Researcher: The target is acylphosphatase from Sediminimonas: MTGISAKQVQISGRVQGVSYRAWAQRAARRRGIKGWVRNMPDGTVMAHLEGPQDAVRGLINDLRGGPAMASVKDIEQSPAAPEGAESFEVVG

The starting minibinder is: MSEELREELMDFLMEQVEYLDKAPDTPDSREAKRLGVEIYELAKNNRDISKEKLERFKYLASKVLKEQGEDFVAEGMKEFLDFILNL

Computed backbone of the complex, before any changes:
Amino acid sequence: MTGISAKQVQISGRVQGVSYRAWAQRAARRRGIKGWVRNMPDGTVMAHLEGPQDAVRGLINDLRGGPAMASVKDIEQSPAAPEGAESFEVVG
Amino acid sequence: MSEELREELMDFLMEQVEYLDKAPDTPDSREAKRLGVEIYELAKNNRDISKEKLERFKYLASKVLKEQGEDFVAEGMKEFLDFILNL
Repeated sequence: MTGISAKQVQISGRVQGVSYRAWAQRAARRRGIKGWVRNMPDGTVMAHLEGPQDAVRGLINDLRGGPAMASVKDIEQSPAAPEGAESFEVVG
Repeated sequence: MSEELREELMDFLMEQVEYLDKAPDTPDSREAKRLGVEIYELAKNNRDISKEKLERFKYLASKVLKEQGEDFVAEGMKEFLDFILNL
């Protein structure tokens, strides 16, 4: 049993145009989490988080803060299927 | 500004230049990109960044981003730059 947890998160608030994705990438990499993050047409940021369960939980808590000019209103989580990601990338 | 804010400004400018690179090649998009790169380099080297340069970047980049349908990015950008301009 791998113990890899995969989650998709949708982050709302003032999260586009404020360096949120670059911040999220660094936070994910510090915790060894793989996946991706992207800006969505509706103004939210979507991310796929894949890694050890405790690390994914910790990253989601970090994501509530973000960089100084970001203002996170809400984070919706849902289960995701592992994609086998080998890095954490800003994809859009 | 603090080291943390400087890092955030650099990340911000990299992000904006990425969006501007996707825009049609016009005088406005070229000048906005040039300004974004210049401001990035000034921040990287811990140099003063004139308010005039920041205001011009804000105007041109916002215009180009809105023309690309990136209204949310443009609004976040304007709020961030307004914060910087009022330090």

Modeller: Every structure and binding outcome here is a prediction, with no measured affinity behind it.

Researcher: Binder Phe80, in helix 4, rests against target Met69. Does F80H bring about stronger predicted binding than the starting design, our baseline?

Modeller: No, predicted binding weakens greatly, and no reliable pose emerges. Histidine is smaller and more polar, probably a poor partner for methionine.

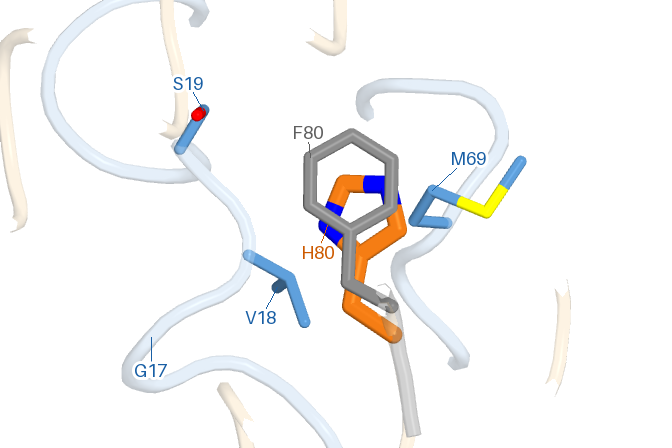
F80H near target Val18 and Met69, with the old side chain gray, the new one orange and target residues blue. Each close-up shows one of several predicted models, with close polar atoms joined by dashes; some don't hold up in repeat predictions, and the text doesn't count them.

Researcher: Phe72, also in helix 4, lies against target Gln16, Asp42 and Gly43. Is the F72S variant predicted to bind worse than the baseline?

Modeller: Yes, worse, and its placement is uncertain. Serine is probably too small to cover the surface the ring spans.

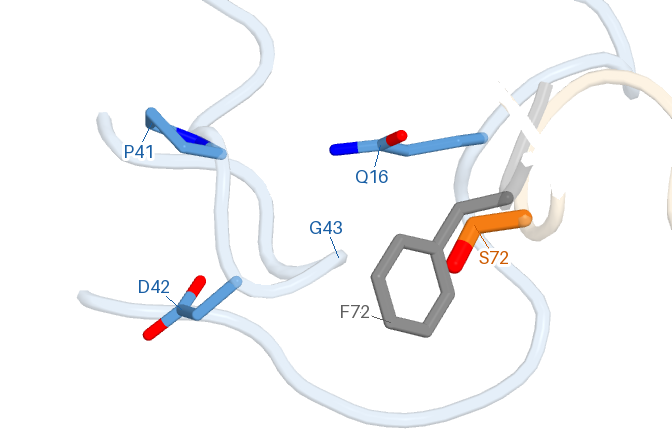
F72S near target Gln16, Asp42 and Gly43.

Researcher: Glu15, in binder helix 1, forms a salt bridge with target Arg21 and hydrogen-bonds to the backbone of target Ser19. Which is predicted to bind more tightly, E15D or the baseline?

Modeller: The baseline, and the variant has no dependable pose. Aspartate keeps the charge but is a carbon shorter, so it may not reach both partners.

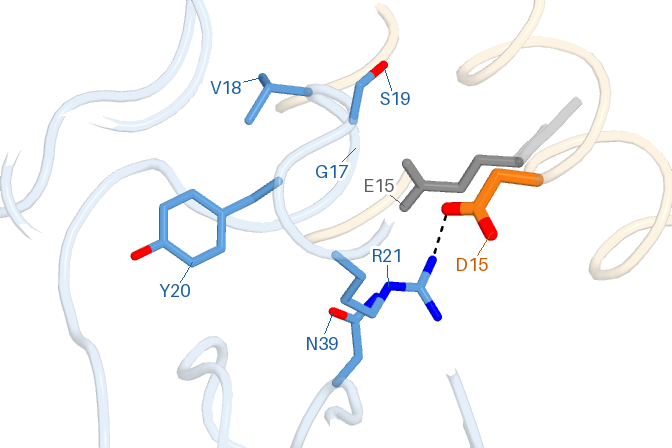
E15D near target Ser19 and Arg21.

Researcher: How does E15A, replacing that same salt-bridging glutamate, change predicted binding?

Modeller: It erodes it severely, leaving the docking unresolved. Alanine offers neither charge nor a side-chain hydrogen bond, which may explain a larger loss than with aspartate.

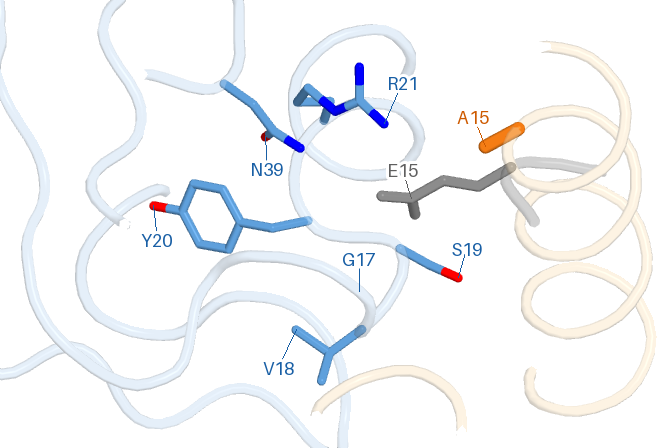
E15A near target Ser19 and Arg21.

Researcher: Binder Val73 touches target Gln16, and Phe80 meets target Met69. Is a variant with V73T and F80Y a stronger predicted binder?

Modeller: No, far weaker, with no trustworthy pose. Both substitutions put a hydroxyl on a nonpolar side chain, but this variant cannot separate their effects.

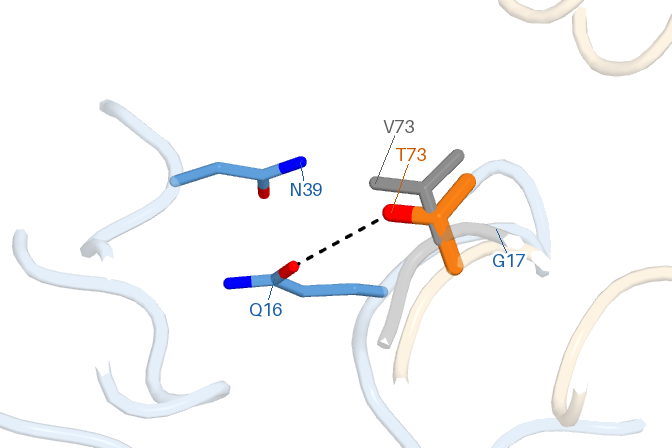
V73T near target Gln16, Gly17 and Asn39.

Researcher: Does F80W, enlarging the ring beside target Met69, strengthen predicted binding?

Modeller: No, it roughly matches the baseline, so Phe80 stays. Tryptophan contacts target Val18 as well as Met69, but binder Glu8 loses its backbone hydrogen bond with target Ser19, and binder Val73 leaves target Gln16. Gains and losses may cancel.

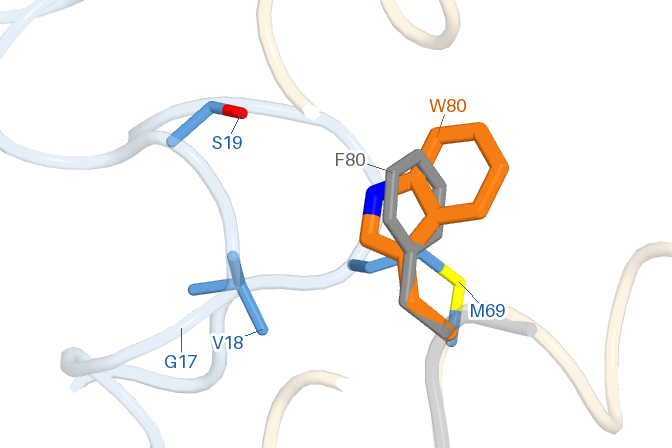
F80W near target Val18 and Met69.

Researcher: Take V73T alone, at the contact with target Gln16. Is its predicted binding worse than the baseline's?

Modeller: Yes, far worse, and it cannot be placed reliably. Threonine is about valine's size, so polarity is the likelier problem. This substitution could account for the double variant's loss, leaving F80Y's own effect unknown.

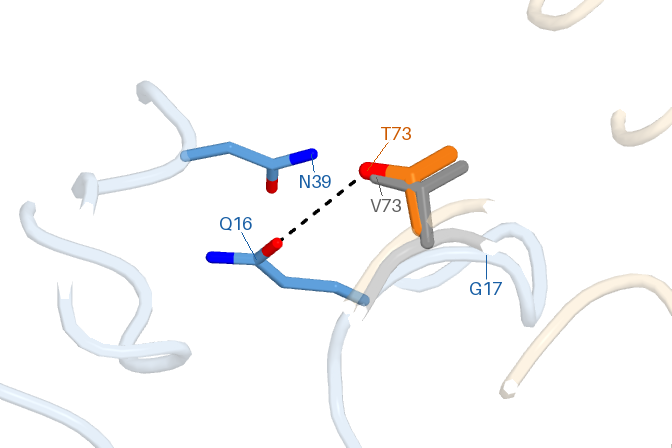
V73T near target Gln16, Gly17 and Asn39.

Researcher: Gly76, in binder helix 4, only grazes target Gln16, Gly17 and Val18. Which is predicted to bind more tightly, G76A or the baseline?

Modeller: The baseline, by far, and no convincing complex emerges. The helix probably passes so close to this loop that even a methyl group crowds it.

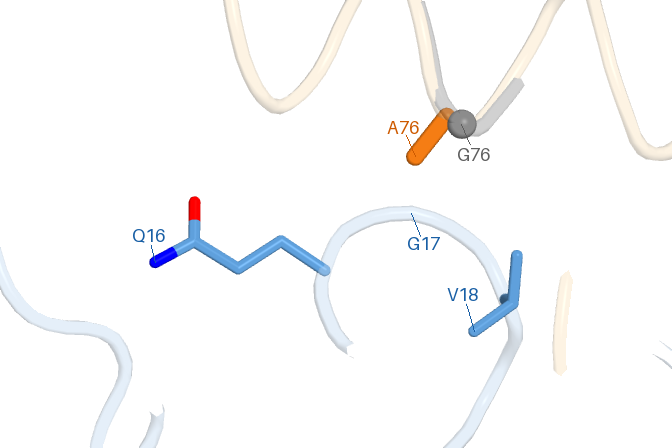
G76A, laid onto the baseline's pose, near target Gln16, Gly17 and Val18.

Researcher: Phe12, in binder helix 1, lies against target Gly17 and has a backbone hydrogen bond with Ser19, while Phe80 contacts target Met69. How do F12Q and F80A together change predicted binding?

Modeller: They erode it badly, and the pose is uncertain. Removing both rings plausibly strips away hydrophobic packing, though neither substitution can be singled out.

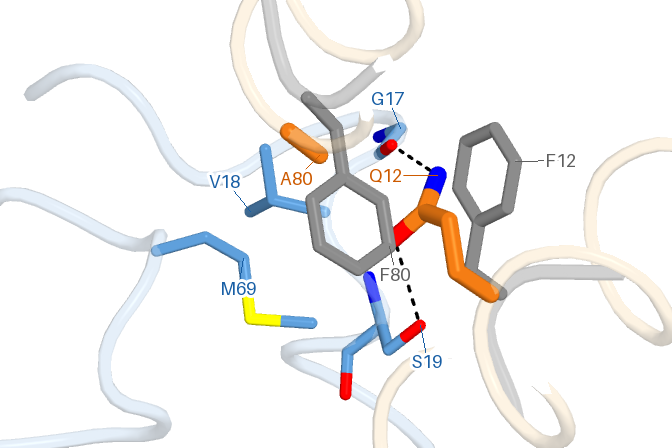
F12Q and F80A near target Gly17, Val18, Ser19 and Met69.

Researcher: Is F72N, replacing the ring over target Gln16, Asp42 and Gly43, a stronger predicted binder?

Modeller: No, much weaker, without a settled pose. As with serine, a small polar side chain seems unable to replace a broad ring, even among polar neighbours.

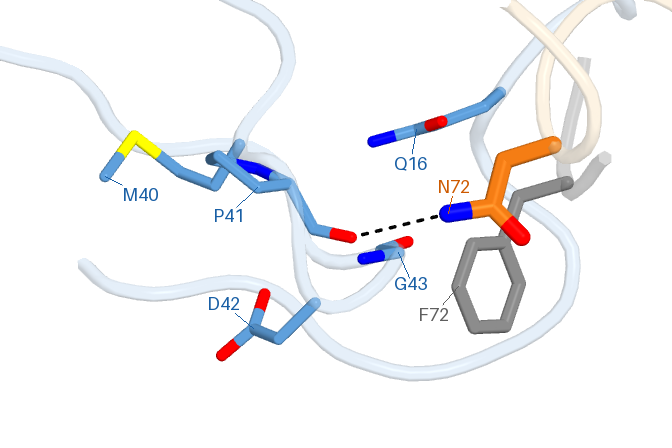
F72N near target Gln16, Asp42 and Gly43.

Researcher: Glu79, in binder helix 4, leans against target Arg14. Does E79K strengthen predicted binding?

Modeller: No, it weakens sharply, and the docking becomes unreliable. Lysine would put a positive charge beside arginine, so repulsion is a likely cause.

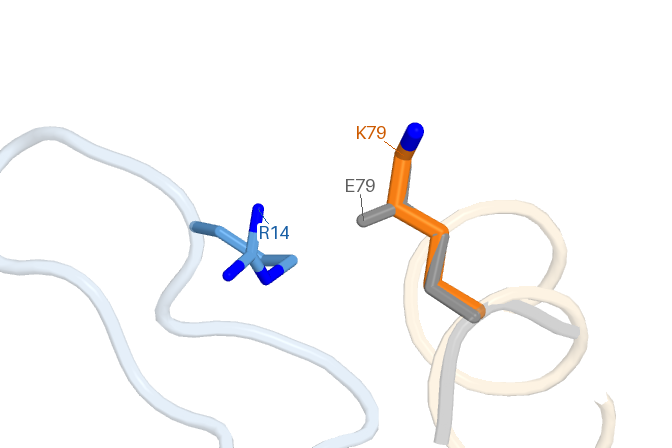
E79K near target Arg14.

Researcher: Is E79F, at that same contact with target Arg14, predicted to bind worse?

Modeller: No, better, and it becomes the baseline. Phenylalanine keeps the Arg14 contact, although binder Val73 loses touch with target Gln16. An aromatic face can lie along arginine's chain or flat charged tip, which may suit this spot better than either charge does.

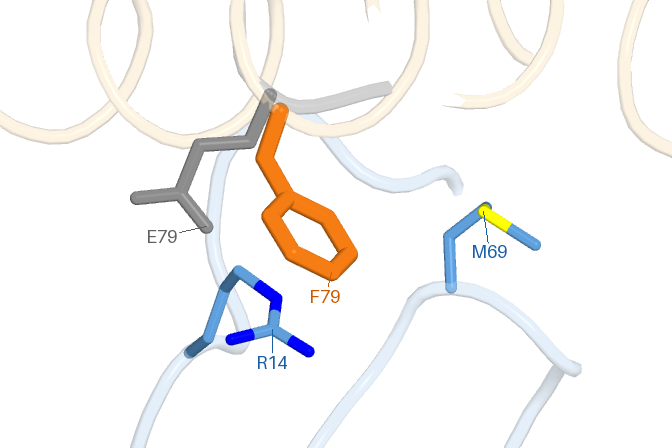
E79F near target Arg14 and Met69.

Researcher: Ile39, in binder helix 2, has no consistent target contact, while Phe72 covers target Gln16, Asp42 and Gly43. Which is predicted to bind more tightly, the baseline or a variant adding I39L and F72Y?

Modeller: The variant, by a wide margin, so both substitutions carry forward. Tyr72 covers the same residues, and Leu39 still makes no steady contact. The hydroxyl might suit that polar patch, or leucine might settle the binder's fold, but the contacts don't decide between them.

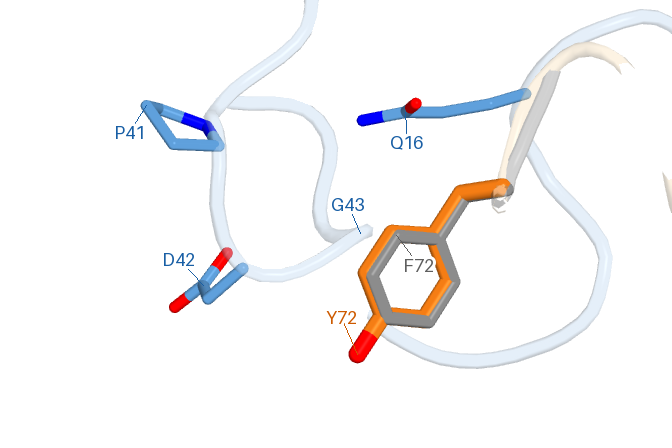
F72Y near target Gln16, Asp42 and Gly43.

Researcher: Binder Phe12 has its contact with target Gly17 and its backbone hydrogen bond with Ser19. How does F12M change predicted binding?

Modeller: It boosts it greatly, giving a new baseline. Yet Met12 only brushes target Gly17, Val18 and Ser19, and binder Glu8 stops resting on target Ala68, so these contacts don't explain the gain. Perhaps a slimmer, flexible side chain lets its neighbours seat better.

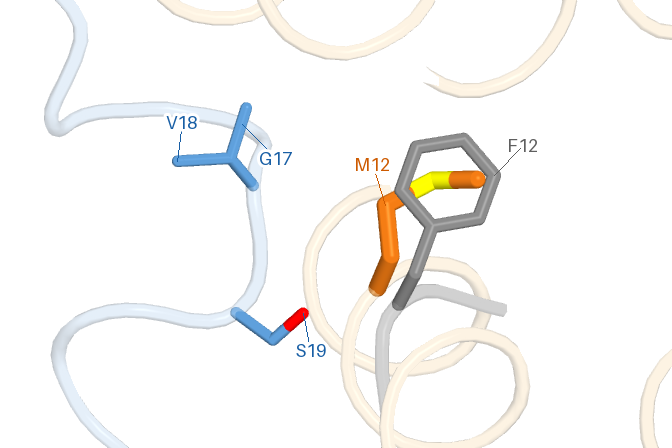
F12M near target Gly17, Val18 and Ser19.

Researcher: Tyr19, in binder helix 1, hydrogen-bonds to target Asn39. Is Y19R a stronger predicted binder?

Modeller: No, weaker. The new arginine sits near target Arg21, and binder Glu15 loses its hold on target Gly17 and the Val18 backbone. Repulsion between the arginines probably disturbs that network.

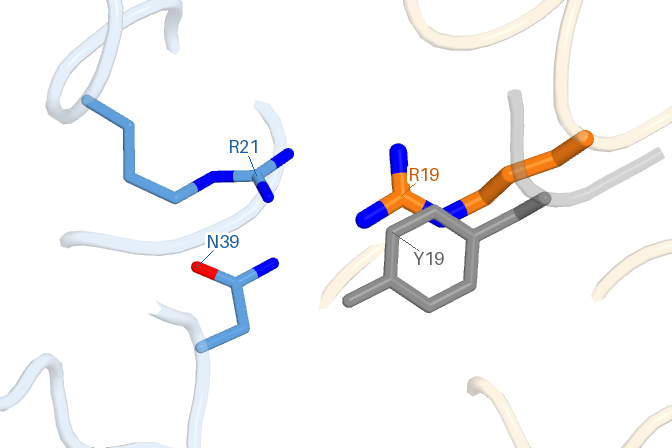
Y19R near target Arg21 and Asn39.

Researcher: In this baseline, Phe80 contacts both target Val18 and Met69. Does F80L strengthen predicted binding?

Modeller: No, it weakens greatly. Leucine keeps Met69 but misses Val18. Binder Glu8 gains contacts with target Ala68 and Met69, and binder Asp11 with target Ser19, but binder Glu15 and Gln16 lose hydrogen bonds to the target's Val18 and Gly17 backbone, respectively. Hydrophobicity alone seems insufficient without a large ring's reach.

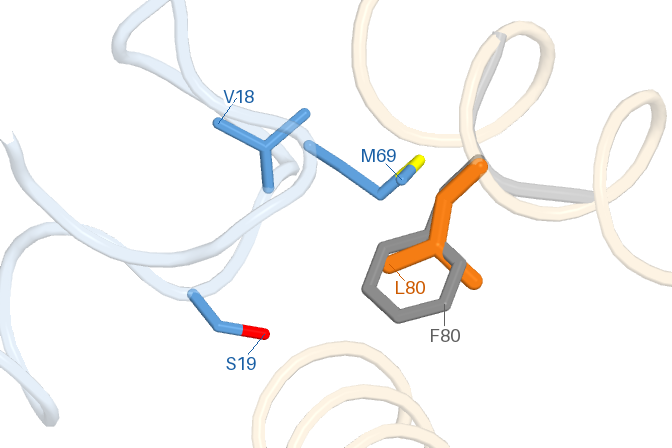
F80L near target Val18, Ser19 and Met69.

Researcher: Binder Glu15 now hydrogen-bonds to target Asn39 and the backbone from Gly17 to Ser19, besides pairing with Arg21. Is E15I predicted to bind worse?

Modeller: Yes, far worse. Isoleucine merely skims target Arg21. Binder Glu18 also loses its salt bridge to Arg21, and binder Gln16 its hydrogen bond to target Gly17. Together with aspartate and alanine, this suggests the site needs both glutamate's carboxylate and its length.

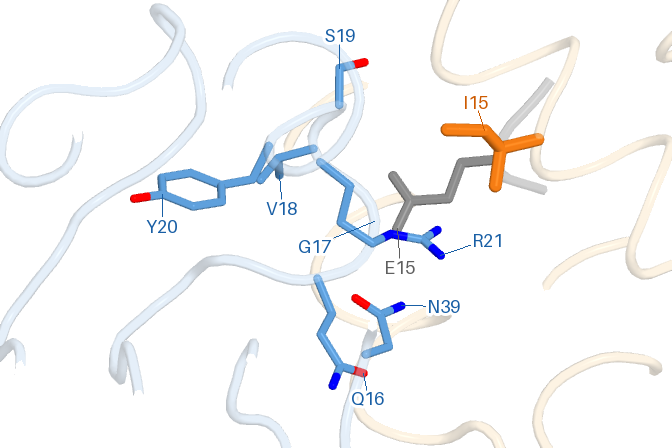
E15I near target Gly17, Val18, Ser19, Arg21 and Asn39.

Researcher: Binder Met12 lightly touches target Gly17 through Ser19, and Tyr72 covers target Gln16, Asp42 and Gly43. Which is predicted to bind more tightly, the baseline or a variant with M12F and Y72L?

Modeller: The baseline, by far, and the variant has no credible pose. Restoring Phe12 undoes an earlier gain, but that earlier design still docked with Tyr72. The lost pose therefore points to leucine, which lacks a flat aromatic face.

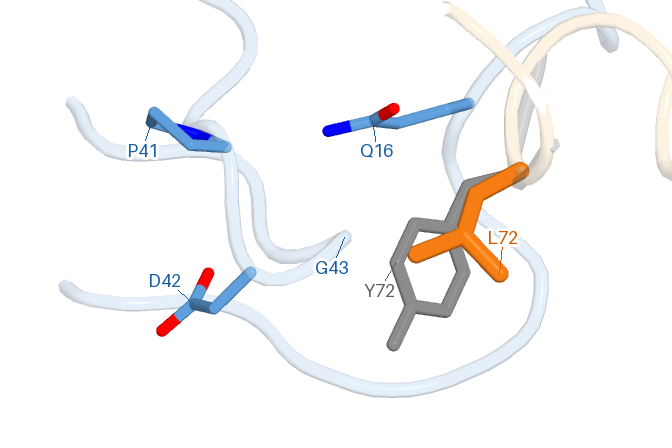
Y72L near target Gln16, Asp42 and Gly43.

Researcher: Phe83, in binder helix 4, sits against target Met69. How does F83Y change predicted binding?

Modeller: It leaves it about as is, so Phe83 stays. Tyrosine keeps the Met69 contact, though binder Gln16 loses its hydrogen bond to target Gly17. The ring probably does the work, with the hydroxyl tolerated.

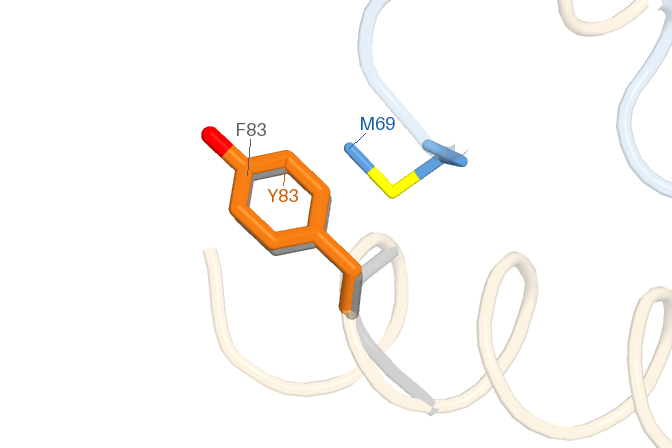
F83Y near target Met69.

Researcher: Which design comes out best overall?

Modeller: The one carrying F12M, I39L, F72Y and E79F. It has a confidently modelled interface and is predicted to bind far better than the start. Its sequence is: MSEELREELMDMLMEQVEYLDKAPDTPDSREAKRLGVELYELAKNNRDISKEKLERFKYLASKVLKEQGEDYVAEGMKFFLDFILNL

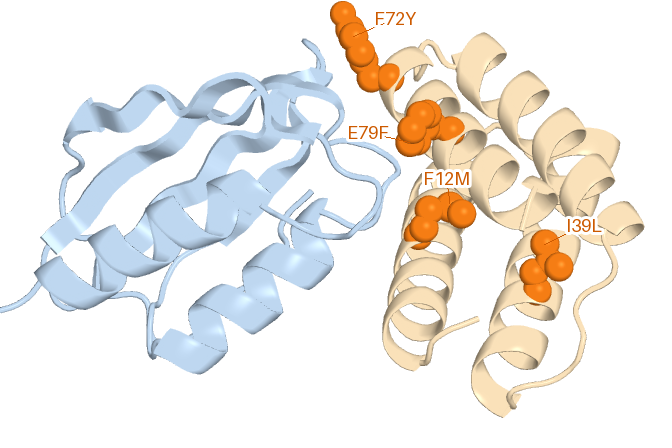
The final complex, with the target pale blue, the binder pale orange and side chains that differ from the start as orange spheres.

Researcher: What does this target want from a binder?

Modeller: On binder helix 1, the predictions favor Glu15, reaching the target's Gly17 to Ser19 backbone, Arg21 and Asn39. They also favor methionine over phenylalanine at 12, and tyrosine over arginine at 19. Binder Glu8, Asp11, Gln16 and Glu18 add polar contacts, including Asp11's salt bridge to target Arg26, but are never varied.

On helix 4, they favor aromatic rings: at 72 over target Gln16, Asp42 and Gly43, at 79 against Arg14, and at 80 against Val18 and Met69. Phenylalanine and tyrosine serve about equally at 83. Between the rings, valine suits 73 and glycine suits 76.

They argue against positive charges facing target Arg14 or Arg21, shortening or neutralizing Glu15, adding polarity at 73 or bulk at 76, and putting smaller side chains at 72 or 80.